Interviewer: The target is AP complex subunit sigma: MIKAILIFNNHGKPRLSKFYEHYTEDTEQQIIRETFHLVSKRDENVCNFLEGGMLIGGSDYKLIYRHYATLYFVFCVDSSESELGILDLIQVFVETLDKCFENVCELDLIFHVDKVHNILAEMVMGGMVLETNMNEIITQVDAQNKMEKSERQFEEIVSLFHNVDFSR

The starting nanobody, numbered sequentially along its chain, is: EVQLVESGGGLVQPGGSLTLSCAASGFTFSIANLAWYRQAPGKKRELVAFILSDGYTGYMDSVKGRFTISRDNAKNSVYLQMNSLRAEDTAVYYCAAYDRRTGKESWGQGTLVTVSS

A model of the two together, with the target as the first chain:
């Protein structure tokens, strides 16, 4: 089971946090800080797994992460999840974001966090992996976007997109 | 049928080197994520190193700088170069493959590495 999914930048600023276990808001913020501290100590270009911190699961949980230029993508999981499977899920998530935002960058996550959550919701529900096929995820996200457009009648057209800040 | 066959294990002295090889068949190797795991007697199996389909690598802390994982897609093979071996590296080493298309994880039967003076 996936217990949390965290995205933060090289300075520890959160860009997304999703918890599949109940915590107070203060505890969630402490977990985010602890997690950044644990993963940022490692070499910049190395993707590793760690035991969970004092606040999130300890030795019963693993932090599986990948560093993409300015962003850390961190999945906290229990022992039932395969490390290679979660690393694939991280790859699929980043590839899906890149396709949906057409060269995704950090600012897209800041300004469109609801869309990022919608993408994530098609992949993971209640800590369970639902879908790992990028094309199917995009199909489901597009269907959801059409429903939301018809409800909101959103008129603003802002064509300002920022350059891709992800690198391999 | 998916097959992963490890080789290159054996007895080596502390500070020595070994190269492990894993020959794969029965799936599309170039899109797979690959790893080496190890299991010492009475311990949990642990991830040693991985190499993803895009070439991205990672290592457990105790082997970083000593071990190097690599892949050769033309030979459908993944390798683990083990240098500066220590007694704590004694284990059965397993090759694992995650097929990104199917979500299936497959394992080899293992090769024994013994580090002893």
């Amino acid at each position: 089971m996936i217990k949390a999914i965290l995205i933060f930048n090289n300075h520890g600023k959160p860009r997304l946090s999703k918890f599949y276990e109940h915590y107070t808001e203060d505890t969630e913020q402490q977990i985010i800080r602890e997690t950044f501290h644990l993963v940022s100590k490692r070499d910049e270009n190395v993707c590793n797994f760690l035991e969970g911190g004092m606040l999130i699961g300890g030795s019963d949980y693993k932090l599986i992460y990948r560093h993409y230029a300015t962003l850390y993508f961190v999945f906290c999981v229990d022992s039932s999840e395969s490390e290679l499977g979660i690393l694939d899920l991280i790859q699929v998530f980043v590839e899906t974001l890149d396709k949906c935002f057409e060269n995704v960058c950090e600012l897209d996550l800041i300004f469109h966090v609801d869309k990022v959550h919608n993408i994530l919701a098609e992949m993971v529900m209640g800590g369970m992996v639902l879908e790992t096929n990028m094309n199917e995820i995009i199909t489901q996200v597009d269907a959801q976007n059409k429903m939301e457009k018809s409800e909101r009648q959103f008129e603003e057209i802002v064509s300002l997109f920022h350059n891709v800040d992800f690198s391999r | 049928e998916v097959q992963l066959v490890e080789s290159g294990g054996g007895l080596v002295q502390p500070g020595g080197s070994l190269t492990l090889s894993c020959a794969a068949s029965g799936f599309t190797f170039s899109i797979a994520n690959l790893a080496w795991y190890r299991q010492a007697p009475g311990k949990k199996r642990e991830l040693v190193a991985f190499i993803l389909s895009d070439g991205y690598t990672g290592y457990m802390d105790s082997v970083k700088g000593r071990f190097t994982i690599s892949r050769d897609n033309a030979k459908n093979s993944v390798y683990l170069q083990m240098n500066s071996l220590r007694a704590e590296d004694t284990a059965v080493y397993y090759c694992a493959a995650y097929d990104r298309r199917t979500g299936k994880e497959s394992w080899g039967q293992g090769t024994l590495v013994t580090v002893s003076s």

Designer: Every structure and binding effect here is predicted, and nothing is measured.

Interviewer: How would you categorise D54Y+R100Y: affinity-enhancing, reducing or neutral?

Designer: Strongly affinity-reducing, by prediction. In the starting binder, Asp54 in the CDR2 loop forms a salt bridge with target Arg66, while Arg100 in CDR3 bridges to target Asp88 and Glu95. The tyrosines remove those charges, and no reliable binding pose emerges. Lost charge pairing is a plausible cause, though the replacements cannot be judged separately.

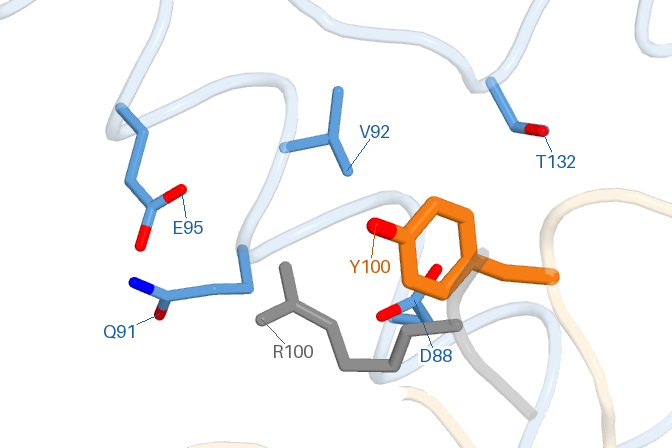
R100Y, with the old side chain gray, the new one orange, and target residues including Asp88 and Glu95 blue. Each close-up shows one of several predicted models, with close polar atoms joined by dashes; the discussion ignores those that don't recur across predictions.

Interviewer: How would Y98D change engagement with the target?

Designer: It greatly weakens predicted engagement. The binder's Tyr98, in CDR3, lies against target Leu84, Gly85 and Asp88, and with aspartate there the binder's placement becomes uncertain. A short acid probably covers this helical patch poorly, and it may also be repelled by Asp88.

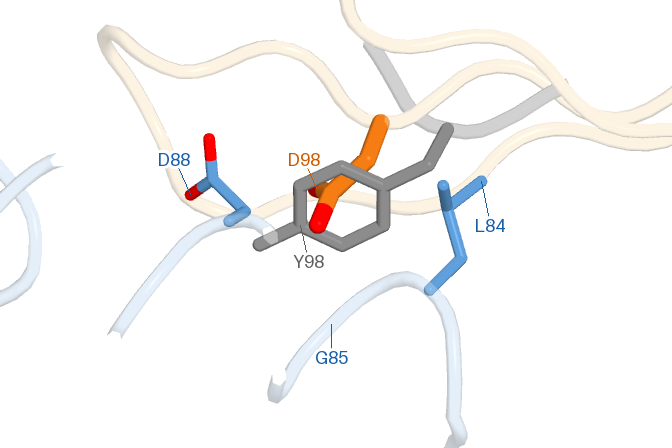
Y98D beside target Leu84, Gly85 and Asp88.

Interviewer: What's the binding outcome of S53Y+E105I?

Designer: A large predicted reduction. The binder's Ser53, in CDR2, only grazes target Gln91, while Glu105 in CDR3 hydrogen-bonds to target Ser82. The variant has no dependable pose. Isoleucine's side chain cannot make that bond, and tyrosine may crowd the site, so either could be responsible.

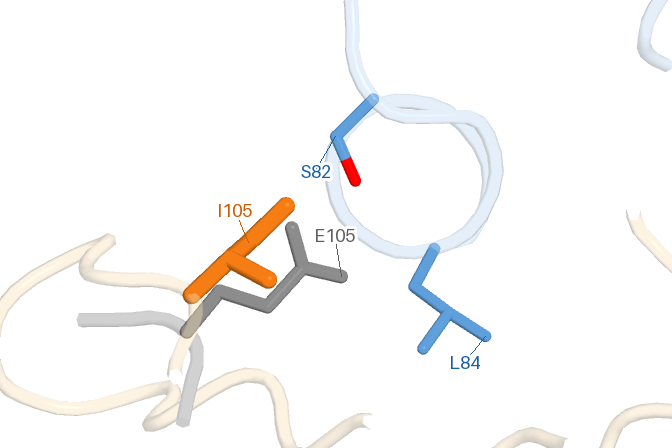
E105I beside target Ser82 and Leu84.

Interviewer: Would N33R+R100N be preferred over the working design?

Designer: No, the working design is expected to bind far better. Its Asn33, in CDR1, sits at the edge of contact with target Leu84, Asp88 and Gln91. Arginine adds bulk there, while asparagine at binder position 100 gives up the charge that pairs with the target's acids. The resulting complex is too uncertain to show which matters more.

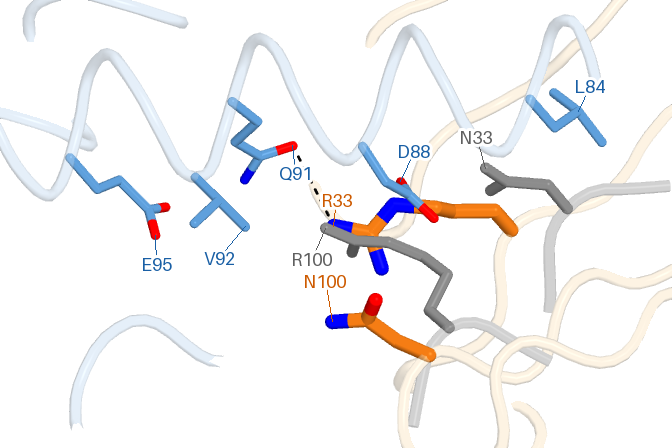
N33R+R100N with target Leu84, Asp88, Gln91 and Glu95.

Interviewer: Would Y56R+R100L be worth keeping?

Designer: No, predicted binding declines sharply, with no convincing pose. The binder's Tyr56, in CDR2, rests against target Asn45 and Arg66, so an arginine there could bring like charges together. Leucine meanwhile cannot form the salt bridges of binder Arg100. Both changes could contribute.

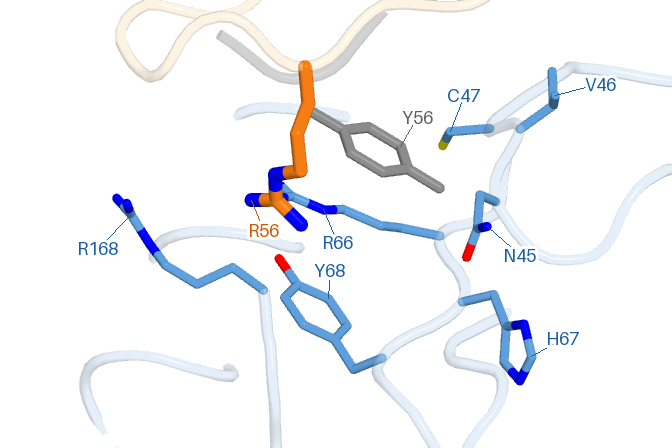
Y56R, laid onto the earlier design's pose, near target Asn45 and Arg66.

Interviewer: How would you categorise R101L?

Designer: Affinity-neutral in the prediction. Neither arginine nor leucine at this CDR3 position keeps a steady contact with the target, which fits the lack of effect. The starting sequence remains the working design.

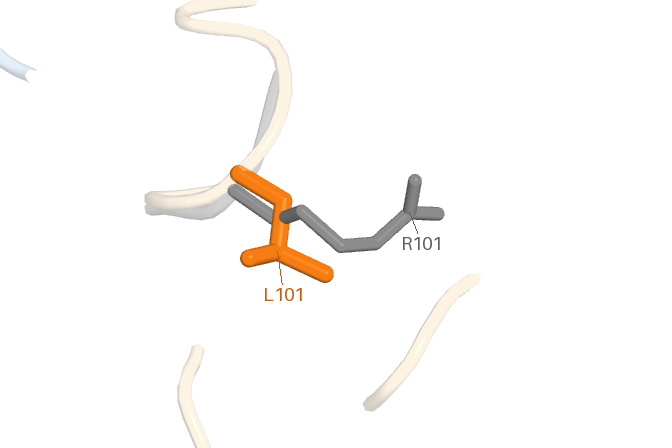
R101L, with no target residue close enough to be drawn.

Interviewer: How would Y56F change engagement?

Designer: It weakens modelled engagement. Phenylalanine keeps the ring against target Arg66 but meets target Asn48 in place of Asn45, which the binder's Lys64 now touches. Only a hydroxyl has been removed, so I infer that this group is useful among these polar target residues.

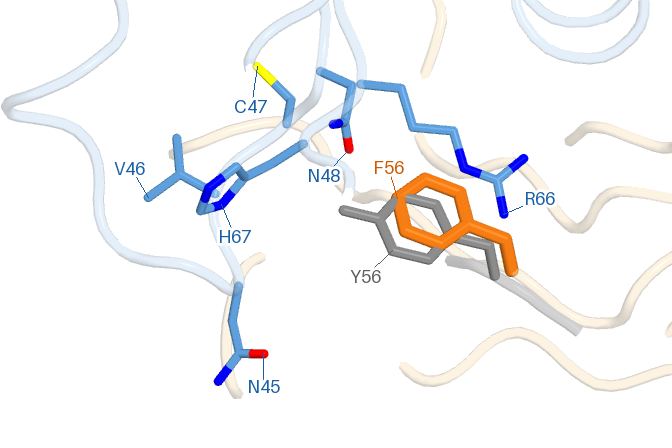
Y56F among target Asn45, Asn48 and Arg66.

Interviewer: And the binding outcome of Y56I?

Designer: A predicted reduction. Isoleucine hardly reaches target Asn45 and Arg66, where tyrosine lies snugly. A flat aromatic ring can cover an arginine in a way that a shorter, branched side chain cannot. Together with the phenylalanine variant, this suggests that the site favors both tyrosine's reach and its polar tip.

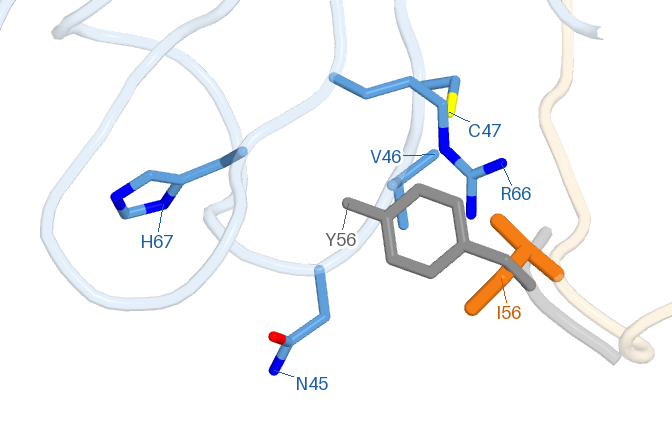
Y56I near target Asn45 and Arg66.

Interviewer: Would N33A be preferred over the working design?

Designer: Yes, it is predicted to bind better. Where asparagine only brushes the target, alanine settles against target Leu84 and Asp88. Other binder residues gain as well: Ser53 hydrogen-bonds to target Gln91, Asp54 touches that same glutamine, and Arg100 reaches target Val92. The small methyl group seems to let the loops sit closer to the helix. N33A joins the working design.

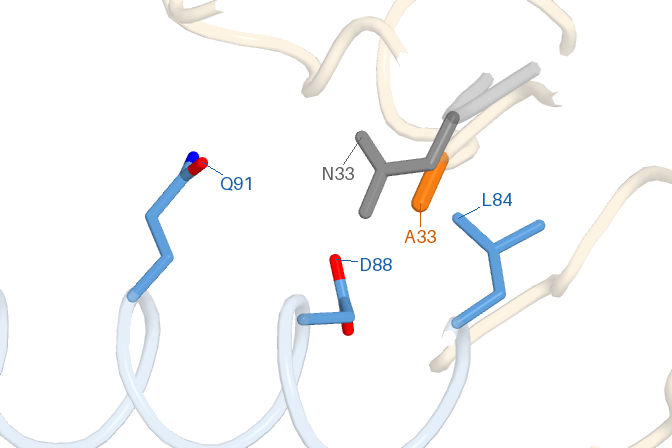
N33A facing target Leu84, Asp88 and Gln91.

Interviewer: If Y98R+K104E were adopted, would it be worth keeping?

Designer: Yes, computed binding improves. The binder's Arg98 covers target Leu84, Gly85 and Asp88 as tyrosine does, perhaps using the nonpolar stem of its side chain. Position 104, also in CDR3, has no persistent target contact as either lysine or glutamate.

Elsewhere, binder Leu52 meets target Gln91 and binder Lys64 gains a salt bridge to target Asp43. Binder Arg100 loses its packing against target Asp88 but retains the charge pairing. Neither replacement can take the credit alone, and both are carried forward.

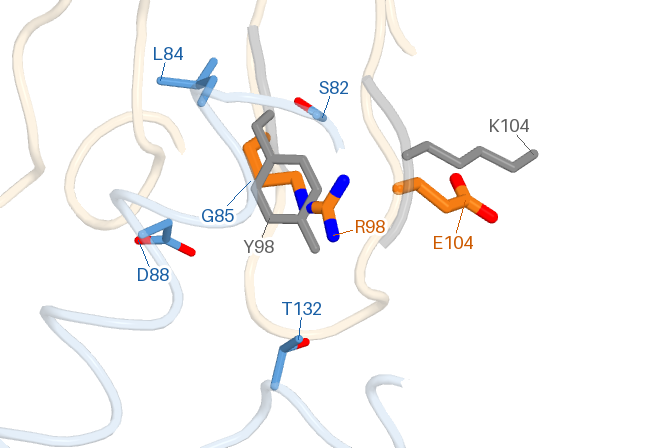
Y98R+K104E with target Leu84, Gly85, Asp88 and Thr132.

Interviewer: Which category does E105F fall into?

Designer: Affinity-reducing, by a large predicted margin. Phenylalanine cannot reproduce the hydrogen bond from binder Glu105 to target Ser82, and the binder has no well-defined placement. This time the position changes alone, which suggests that it needs a polar hydrogen-bond acceptor. That also fits the earlier variant containing isoleucine here.

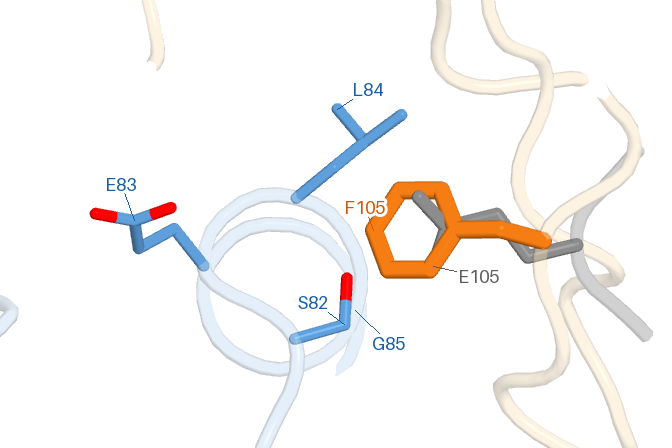
E105F, laid onto the earlier design's pose, near target Ser82, Glu83 and Leu84.

Interviewer: How would R100N on its own change engagement?

Designer: It weakens predicted engagement severely. In the working design, Arg100 forms salt bridges with target Asp88 and Glu95, leans on target Val92, and makes a backbone hydrogen bond to target Thr132. Asparagine keeps only the backbone bond, and binder Lys64 also loses its bridge to target Asp43. A short, neutral side chain apparently cannot stand in for a long, charged one between these acids.

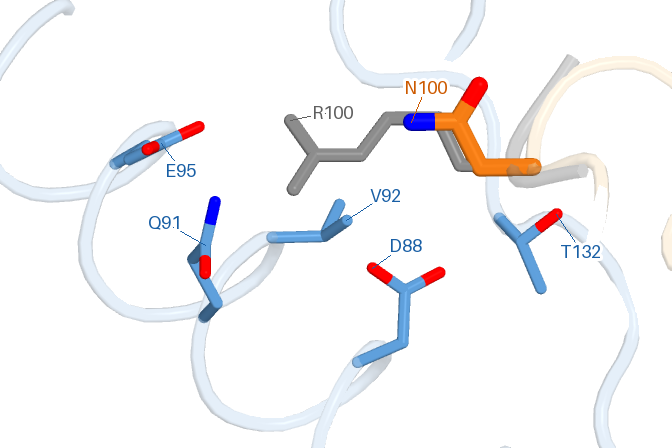
R100N with target Asp88, Val92, Glu95 and Thr132.

Interviewer: What's the binding outcome of R100L alone?

Designer: A large reduction in computed binding. Leucine touches target Asp88 and Val92 but makes no salt bridges. Binder Arg98 now pairs with Asp88, yet binder Ala33 loses its hold on target Leu84 and Asp88, and binder Leu52 leaves target Gln91. Since neither a polar nor a hydrophobic substitute suffices, arginine's charge and length are probably what count.

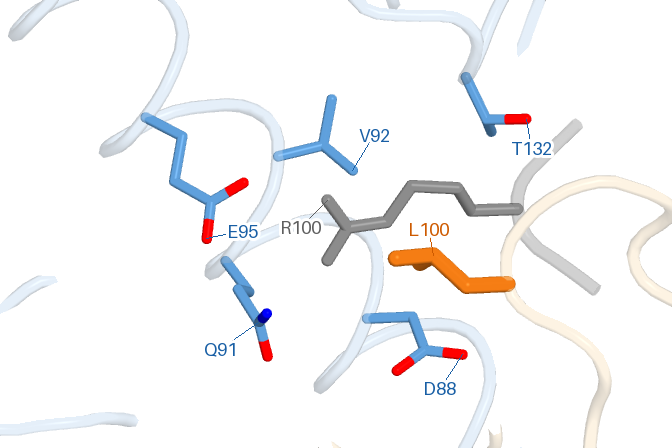
R100L with target Asp88, Val92 and Glu95.

Interviewer: Would A33R+R98Y be preferred over the working design?

Designer: No, the working design is modelled to bind far better. Its Ala33 and Arg98 both sit against target Leu84 and Asp88, whereas the variant cannot be placed with confidence. Tyrosine at 98 is accommodated in earlier designs, so crowding by arginine at 33 is the likelier cause, although this pair does not isolate it.

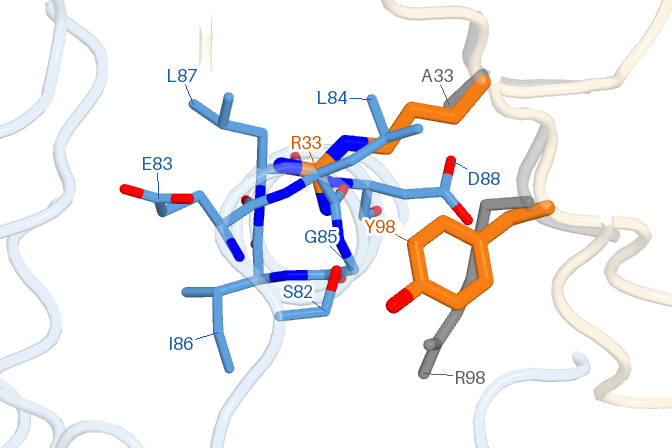
A33R+R98Y, laid onto the earlier design's pose, near target Leu84, Gly85 and Asp88.

Interviewer: Would D54E be worth keeping?

Designer: No, expected binding declines. Glutamate preserves aspartate's salt bridge to target Arg66 and its contact with target Gln91, but the bridge from binder Lys64 to target Asp43 disappears. The local contacts do not explain the decline. Possibly the extra methylene shifts how the binder sits.

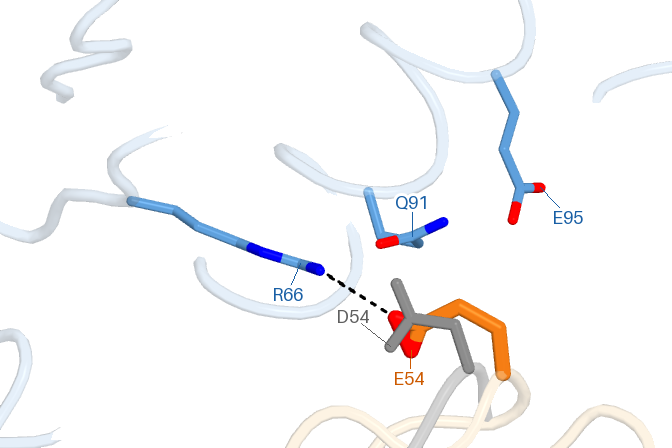
D54E near target Arg66, Gln91 and Glu95.

Interviewer: How would you categorise R101L on the present working design?

Designer: Affinity-enhancing, according to the prediction. Arginine and leucine each merely skim target Asn133, and binder Leu52 loses its contact with target Gln91, so the contacts offer no clear reason. The same replacement is neutral in the starting design, which suggests that its effect depends on the surrounding sequence. R101L is carried forward.

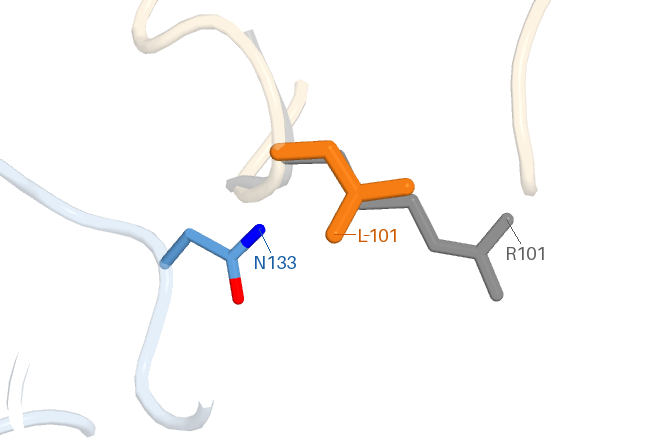
R101L near target Asn133.

Interviewer: How would R98V change engagement?

Designer: It leaves predicted engagement about the same. The binder's Arg98 now lies against target Leu84 and Gly85. Valine covers these and target Asp88, while binder Gly103 gains a backbone hydrogen bond to target Thr132. Covering this patch appears to matter more than carrying a positive charge. With no clear gain, arginine stays.

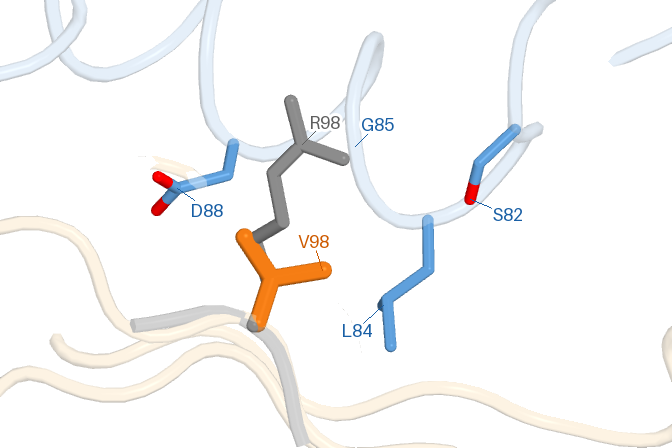
R98V beside target Leu84, Gly85 and Asp88.

Interviewer: Which design comes out best overall?

Designer: The one carrying N33A+Y98R+R101L+K104E. It is predicted to bind far better than the start, and its interface is modelled with confidence.

Its sequence is: EVQLVESGGGLVQPGGSLTLSCAASGFTFSIAALAWYRQAPGKKRELVAFILSDGYTGYMDSVKGRFTISRDNAKNSVYLQMNSLRAEDTAVYYCAARDRLTGEESWGQGTLVTVSS

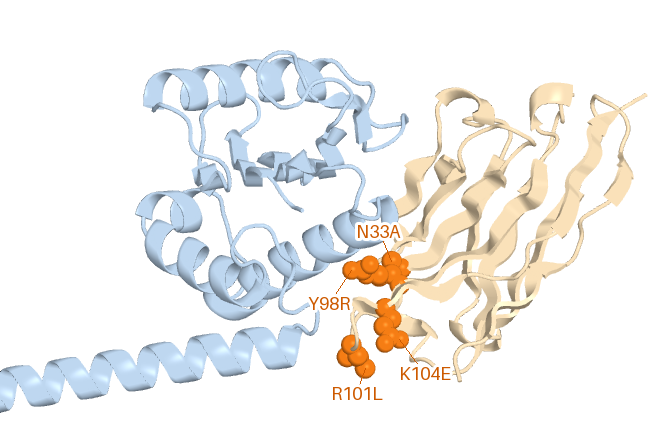
The whole final complex, with the target pale blue, the binder pale orange, and side chains that differ from the start as orange spheres.

Interviewer: What does this target want from a binder?

Designer: The predictions favor close packing along the target's helix, with matched charges around it. The clearest requirement is binder Arg100, pairing with target Asp88 and Glu95. Binder Glu105 supplies a hydrogen bond to target Ser82. Small Ala33 and Ala35 on the binder fit against target Leu84, while its Phe50 and Leu52 cover target Leu87 and its Ser53 bonds to target Gln91. Binder position 98 needs to cover target Leu84 and Gly85, which arginine, valine and tyrosine can all do.

Beside target Arg66, the predictions prefer aspartate to glutamate at binder position 54, and tyrosine at 56, which in the final design also hydrogen-bonds to target Asn48. The binder's Tyr59 pairs backbone to backbone with target Cys47. Its framework adds Leu47 against target Phe49 and Glu83, and Lys64 bridging to target Asp43. Leucine is favored at binder position 101 in the final setting, for reasons that remain unclear.

On the binder, the predictions argue against removing the charge at 100, putting aspartate at 98, making 105 hydrophobic, stripping the hydroxyl or ring from 56 and, more tentatively, adding bulk at 33.